# Mutations in a nanobody designed against DdrOP3

The starting design is a 125-residue nanobody modelled against the HTH-type transcriptional regulator DdrOP3 from the Terrabacteria group. It sits on a patch of helices and loops, which it contacts mainly through CDR3. All structures and binding outcomes here are computed predictions, with no experimental measurements behind them.

Target sequence: MDERAKQILGRRVEETRKALGISKVDFCVAAGISRPYLDRIEDGTANFTLKVLFKIAPALGMTVSELLEGIE

Starting design: QVQLQESGGGLVQAGGSLRLSCTTSGFTLKNTFVSWFRQAPGEEREFVGAIFTSDGSTDYADSVKGRFTISRDNAKNTFYLQMNSLKTEDTAVYYCAAKYAGSRDTSNPERYAYWGQGTQVTVSS

Computed backbone of the complex, before any changes:
């Protein structure tokens, strides 16, 4: 995955989560991921698998397609 | 930890009424849609309606508008689906589901992180 794409996606995850008022703890429960992994996602340093995207998107209340919109 | 539990399903005559309940626990109910879906055998899950927890606004599938009403009892963390003027085509397993409002589109099951186990509604002619 492109380093730019990881940064854009990480910011989108963080900004969306904060706008919805979802704590990191609650988000990790909803997505079934660890807190350290969420921190790497939001910092733009995590490698995304398709499996992880299908966990993250519903935890924000959106589809994977919506989460990736505009990312090349 | 998060749980949704449906109840109130059963057998009812066409033209009759039935009320389903969805009890929620372990869930922060801010910026959340609580929604009903239904699934008949051999078919995909179909959106029925949704209520937004922040302002109580509702939306319904065209097939149920005017017949079904969603309401909320905040004191009990319980959501209701009141089904009136039931038709045989309303026969399905009914699911309660919940999502945060990352997208405000409520109709796609893919957006929902939380689901109940379902309750059977059967409408006889």
């Amino acid at each position: 995955m492109d380093e730019r794409a990881k940064q854009i996606l990480g910011r989108r995850v963080e900004e969306t989560r904060k706008a919805l008022g979802i704590s990191k703890v609650d988000f990790c429960v909803a997505a079934g991921i660890s807190r350290p992994y969420l921190d790497r996602i939001e910092d733009g340093t995590a490698n995304f698998t398709l499996k992880v995207l299908f966990k993250i998107a519903p935890a924000l209340g959106m589809t994977v397609s919506e989460l990736l919109e505009g990312i090349e | 930890q998060v749980q949704l539990q449906e109840s109130g399903g059963g057998l009812v005559q066409a033209g009759g009424s039935l009320r389903l309940s969805c009890t929620t626990s372990g869930f922060t109910l801010k910026n959340t849609f609580v929604s009903w879906f239904r699934q008949a055998p051999g078919e995909e899950r179909e959106f029925v309606g949704a209520i937004f927890t922040s302002d109580g606004s509702t939306d319904y599938a065209d097939s149920v508008k005017g017949r079904f009403t969603i309401s909320r009892d905040n004191a009990k963390n319980t959501f209701y689906l009141q089904m009136n003027s039931l038709k045989t085509e309303d026969t399905a397993v009914y699911y309660c589901a919940a999502k945060y409002a990352g997208s405000r589109d409520t109709s796609n099951p893919e957006r929902y992180a939380y689901w109940g186990q379902g309750t059977q509604v059967t409408v006889s002619s």

Numbering is sequential along each chain and follows no antibody scheme. Binder Gly102 and Ser103 pair backbone to backbone with target Leu60 and Gly61, and binder Arg111 forms a salt bridge with target Glu66. Binder Tyr100 and Tyr114 rest against target Ile22 and Ala30, while CDR1 reaches target Leu20 through Asn31.

1. The first variant changes binder Ser103 to Lys. Besides its backbone pairing, the serine lies against target Met62 and hydrogen-bonds to Glu66. The variant is predicted to be far looser than the baseline, the best design so far. No reliable pose emerges. Although lysine could complement Glu66 in charge, it is probably too long for this site.

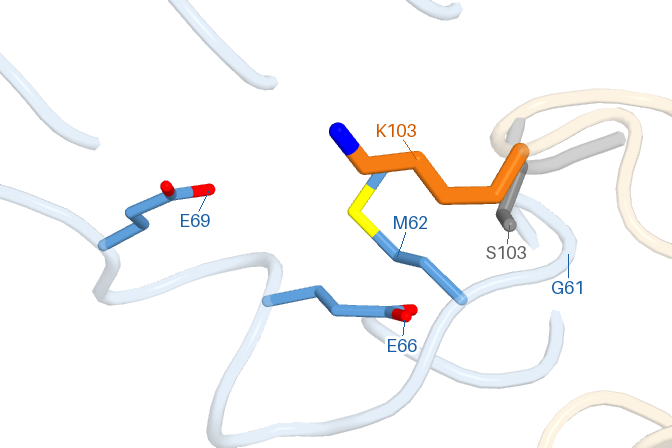
Ser103 to Lys, with the old side chain in gray, the new one in orange, and target Gly61, Met62, Glu66 and Glu69 in blue. The close-ups each come from a single predicted structure, whose polar contacts are dashed; the text counts only contacts that most of the models share.

2. Binder Val34, a CDR1 residue without steady target contact, becomes Ile. The mutation yields a binder predicted to be about equivalent to the baseline and is not kept. Isoleucine also makes no steady contact, and its extra carbon appears to be tolerated.

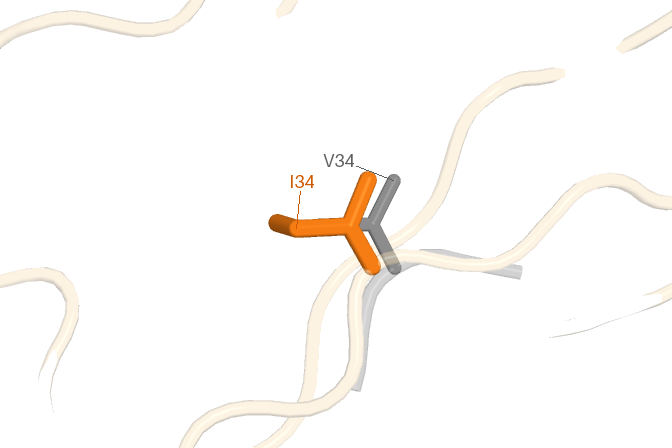
Val34 to Ile, with no target residue close enough to draw.

3. Binder Pro109, in CDR3 but without lasting target contact, becomes Thr. Predicted affinity improves, and this variant becomes the baseline. Threonine gains no steady contact, so the contacts do not explain the result. Removing the proline ring may let the loop settle more favorably.

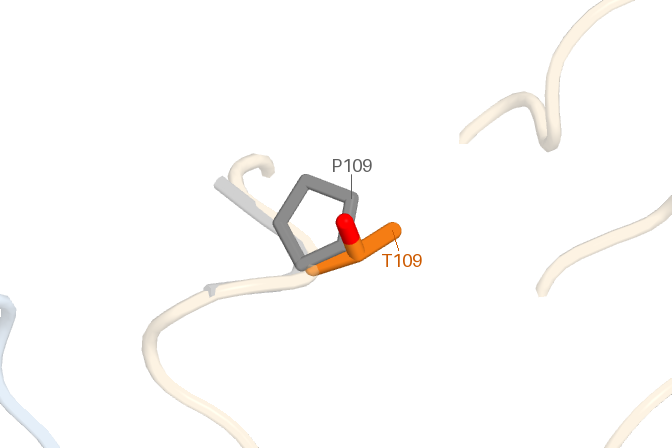
Pro109 to Thr, with no target residue in drawing range.

4. Binder Ser107, another CDR3 residue with no stable target contact, becomes Thr. The model indicates that this leaves the interface about as strong as before, and the baseline keeps serine. Threonine does not engage the target either, which may be why its added methyl matters little.

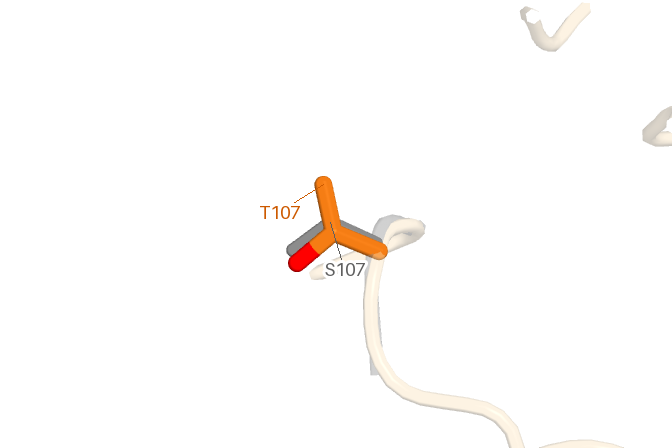
Ser107 to Thr, with no target residue near enough to show.

5. Binder Tyr100, which rests against target Ile22, becomes Leu. Binding is expected to be much looser than in the baseline. The variant cannot be placed with confidence, suggesting that a branched hydrophobic side chain does not replace tyrosine's flat ring and hydroxyl.

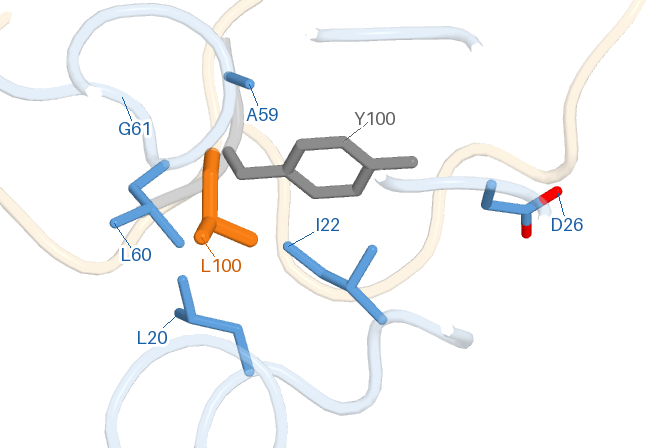
Tyr100 to Leu, overlaid on the earlier design's pose, near target Leu20, Ile22, Ala59 and Leu60.

6. This variant combines binder Lys30 to His with Ser103 to Thr. Lys30 in CDR1 grazes target Leu20, while Ser103 engages target Gly61, Met62 and Glu66. The pair yields a far looser predicted binder. His30 still grazes Leu20. Thr103 keeps the backbone pairing and Met62 contact and adds a hydrogen bond to the Gly61 backbone, but loses the bond to Glu66. That loss is a plausible cause, although neither mutation is tested alone.

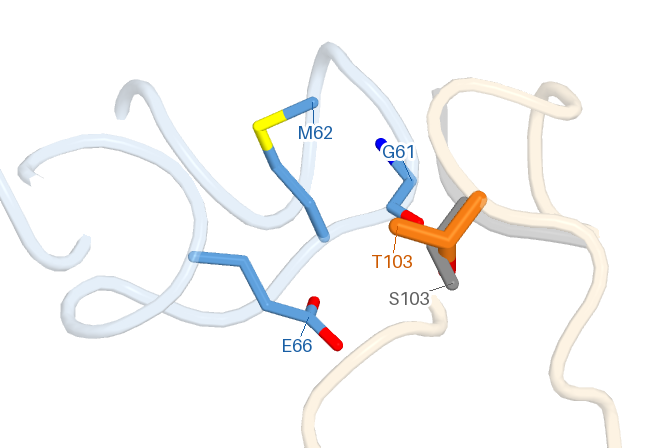
Ser103 to Thr, with target Gly61, Met62 and Glu66.

7. Binder Lys99 becomes Arg and Ser103 becomes Asn. Both original CDR3 residues hydrogen-bond to the backbone of target Gly61. Computed affinity is greatly diminished, and the new contacts cannot be assigned reliably. The larger side chains may crowd this target loop, but their effects cannot be separated.

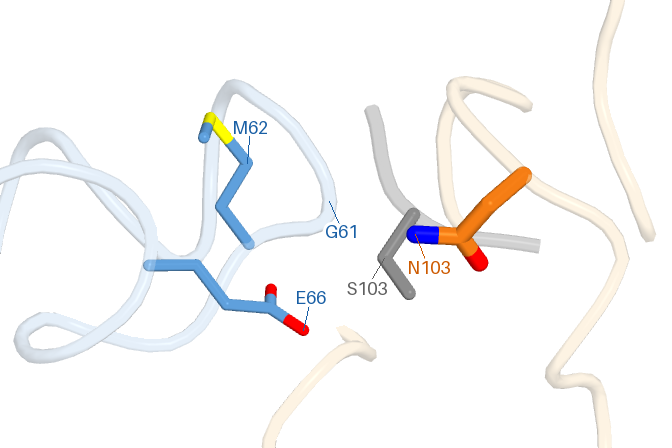
Ser103 to Asn, beside target Gly61, Met62 and Glu66.

8. Binder Tyr114, whose side chain meets target Ala30 from the end of CDR3, becomes Ala. According to the model, this weakens the interface severely. No dependable pose remains. A methyl group probably cannot cover the target helix as the aromatic ring does.

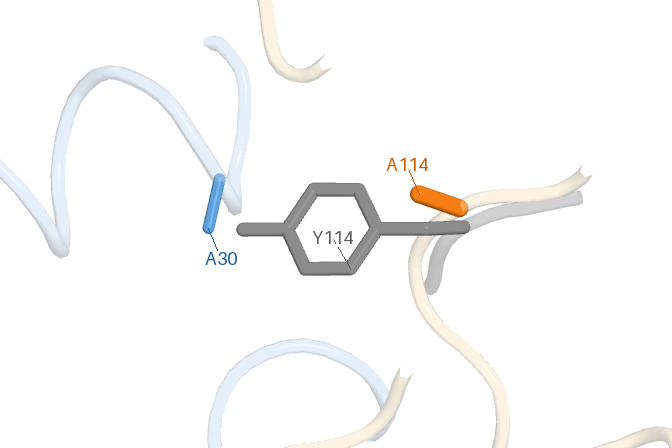
Tyr114 to Ala, with target Ala30.

9. Binder Lys99 to Arg is paired with Ala113 to Pro. The original residues lie against target Gly61 and Pro58, respectively. The variant is predicted to bind far more loosely, and its placement is uncertain. Arginine may disturb the bond to Gly61, or proline may distort CDR3, but neither effect is isolated.

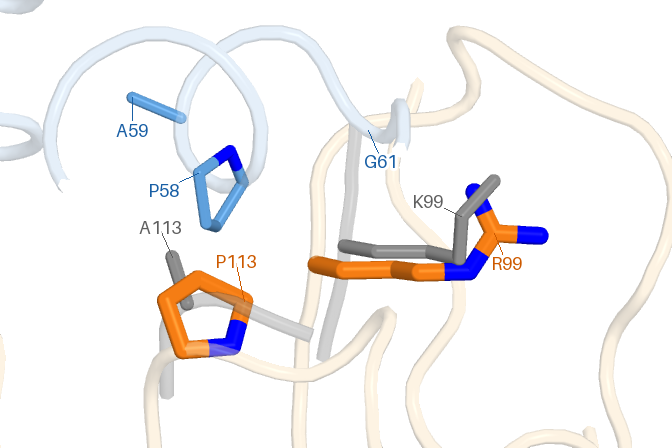
Ala113 to Pro and Lys99 to Arg, with target Pro58, Ala59 and Gly61.

10. Binder Ala101, which brushes target Leu20 and Leu60, becomes Tyr, while Tyr114, against target Ala30, becomes Asn. Together they yield a much looser binder in the model, with no trustworthy pose. Losing the ring at 114 could suffice, as in variant 8, although added bulk at 101 may contribute.

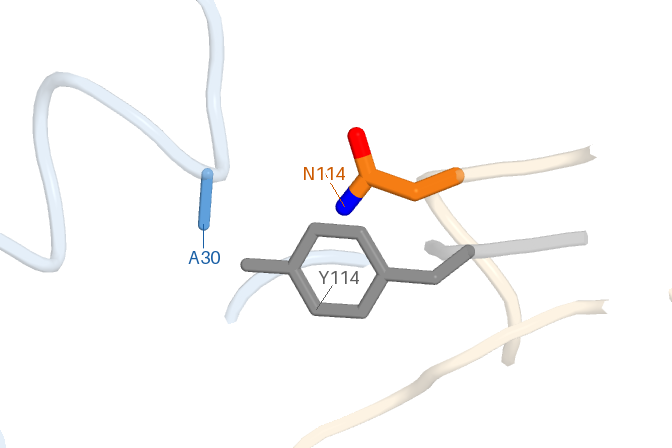
Tyr114 to Asn, with target Ala30.

11. Binder Gly102 becomes Gln and Glu110 becomes Gly. Gly102 pairs with the backbone of target Leu60, and Glu110 leans on target Thr63. Predicted affinity falls sharply, and the binding geometry is unresolved. A side chain at 102 may obstruct the close backbone approach, while glycine at 110 would remove packing surface. Either could be responsible.

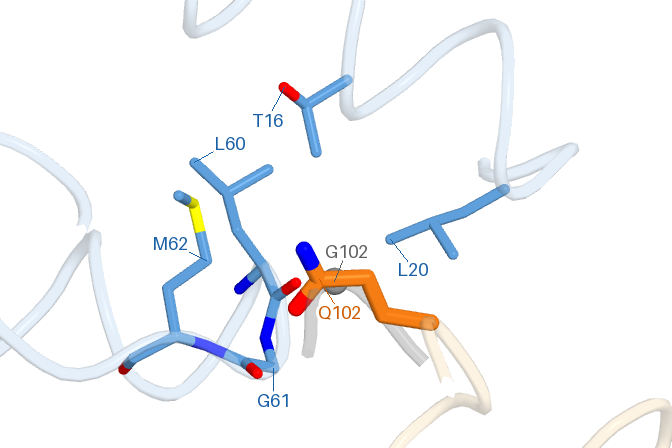
Gly102 to Gln, with target Thr16, Leu20, Leu60, Gly61 and Met62.

12. Binder Val34 to Ile is combined with Ser54 to Asn in CDR2. Neither original residue contacts the target steadily. The model indicates a stronger interface, and both mutations join Thr109 in the baseline. Neither new residue makes a steady contact that would explain the gain. Ile34 alone is neutral in variant 2, which points toward Asn54 or the combination, but Asn54 is not tested separately.

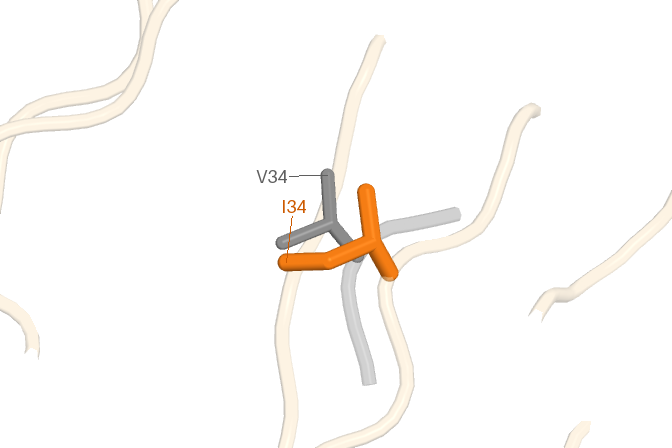
Val34 to Ile, with no target residue close enough to appear.

13. Binder Glu110, in CDR3 against target Thr63, becomes Leu. Binding is predicted to be looser than in the baseline. Leucine only skims target Pro58, Met62 and Thr63, so its branched, nonpolar side chain seems to fit here less well than glutamate.

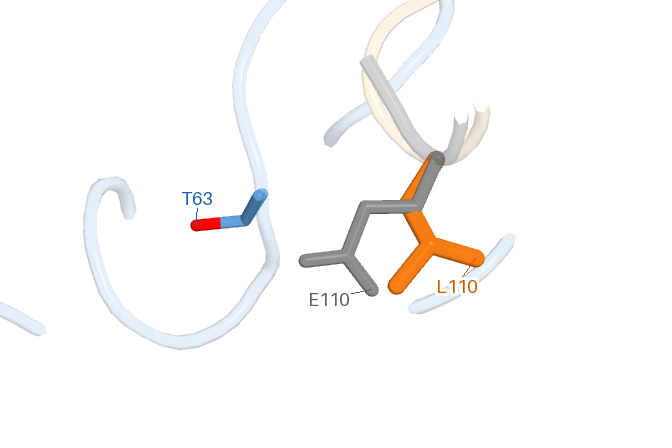
Glu110 to Leu, with target Thr63.

14. Binder Tyr100, the partner of target Ile22, becomes Trp. This yields a binder computed to be far looser, with no well-defined pose. Taken with the leucine variant, the result suggests that the site depends on tyrosine's particular shape or hydroxyl, and that aromatic character alone is insufficient.

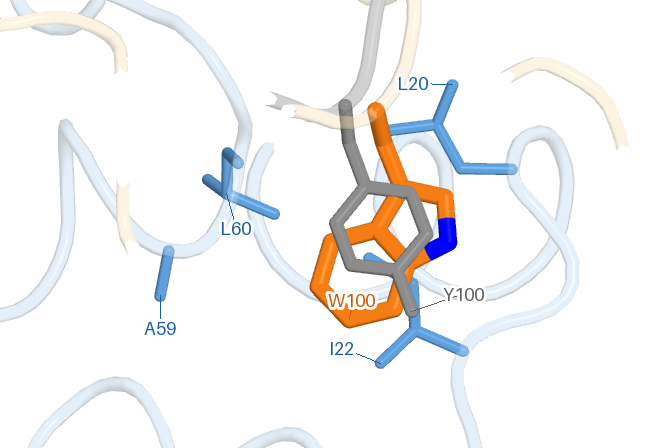
Tyr100 to Trp, with target Leu20, Ile22, Ala59 and Leu60.

15. Binder Asn31 becomes Ile and Tyr114 becomes Gly. In the baseline, Asn31 lies against target Leu20 and hydrogen-bonds to its backbone, while Tyr114 covers target Ala30. Modelled affinity is greatly reduced, and no convincing pose is found. Isoleucine cannot form a side-chain hydrogen bond, but loss of the tyrosine could explain the result by itself.

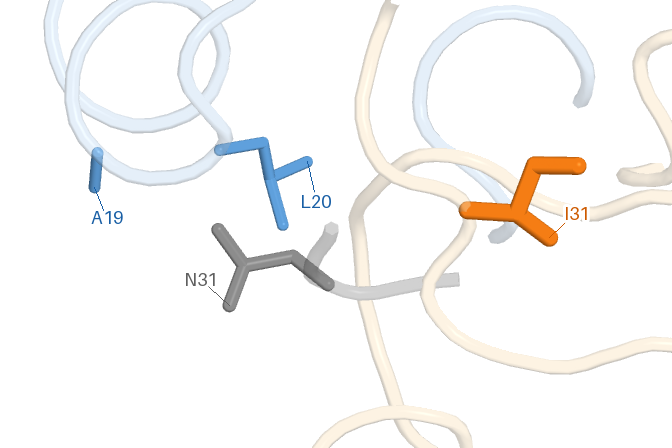
Asn31 to Ile, overlaid on the earlier design's pose, with target Ala19 and Leu20.

16. Binder Ser103, bonded to target Gly61 and Glu66, becomes His, and Tyr114, against target Ala30, becomes Val. The model finds a much weaker interface and cannot settle on a pose. Crowding at 103 and lost coverage at 114 would both agree with earlier variants, though their shares are unknown.

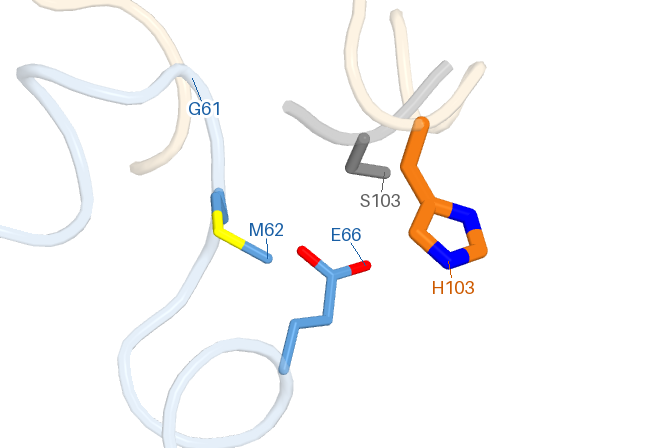
Ser103 to His, overlaid on the earlier design's pose, with target Gly61, Met62 and Glu66.

17. Binder Glu110, which rests on target Thr63, becomes Trp. The variant is expected to be looser than the baseline. Tryptophan loses the Thr63 packing and makes only glancing contact with target Pro58 and Met62. As with leucine, hydrophobic bulk seems a poor substitute for a flexible, polar side chain.

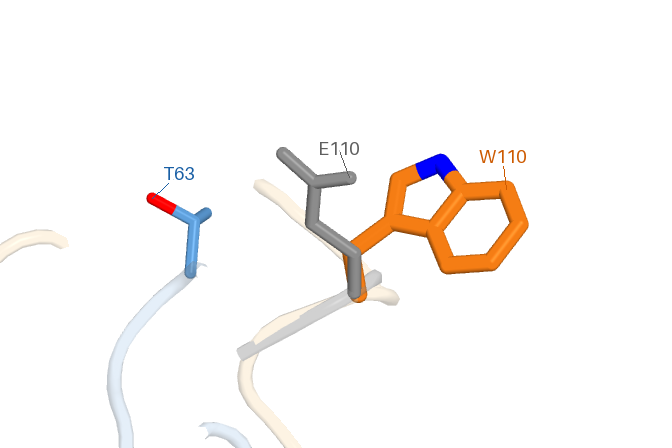
Glu110 to Trp, with target Thr63.

The best design overall is variant 12, which carries Val34 to Ile, Ser54 to Asn and Pro109 to Thr. It is predicted to bind far better than the starting design, and its interface is modelled with moderate confidence.

Final design: QVQLQESGGGLVQAGGSLRLSCTTSGFTLKNTFISWFRQAPGEEREFVGAIFTNDGSTDYADSVKGRFTISRDNAKNTFYLQMNSLKTEDTAVYYCAAKYAGSRDTSNTERYAYWGQGTQVTVSS

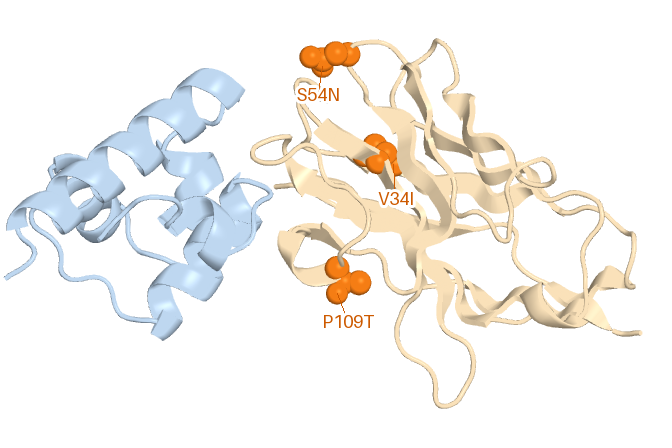
The final complex, with the target in pale blue, the binder in pale orange and the mutated side chains Ile34, Asn54 and Thr109 as orange spheres.

Against this target, the predictions favor a CDR3 that pairs with the backbone of target Leu60 and Gly61 through small residues: glycine at 102 and serine at 103, whose hydroxyl can reach target Glu66. They also favor tyrosines at binder positions 100 and 114, over target Ile22 and Ala30, and glutamate at 110, against target Thr63. Binder Asn31 and Lys99 add hydrogen bonds to the target backbone, Arg111 supplies the salt bridge, and Ala113 meets target Pro58, although none of these four is varied alone.

The predictions disfavor larger residues at binder position 103, leucine or tryptophan at 100, smaller nonaromatic residues at 114, and hydrophobic bulk at 110. The computed gains come from preserving the contacting residues and changing loop positions that make no steady contact with the target.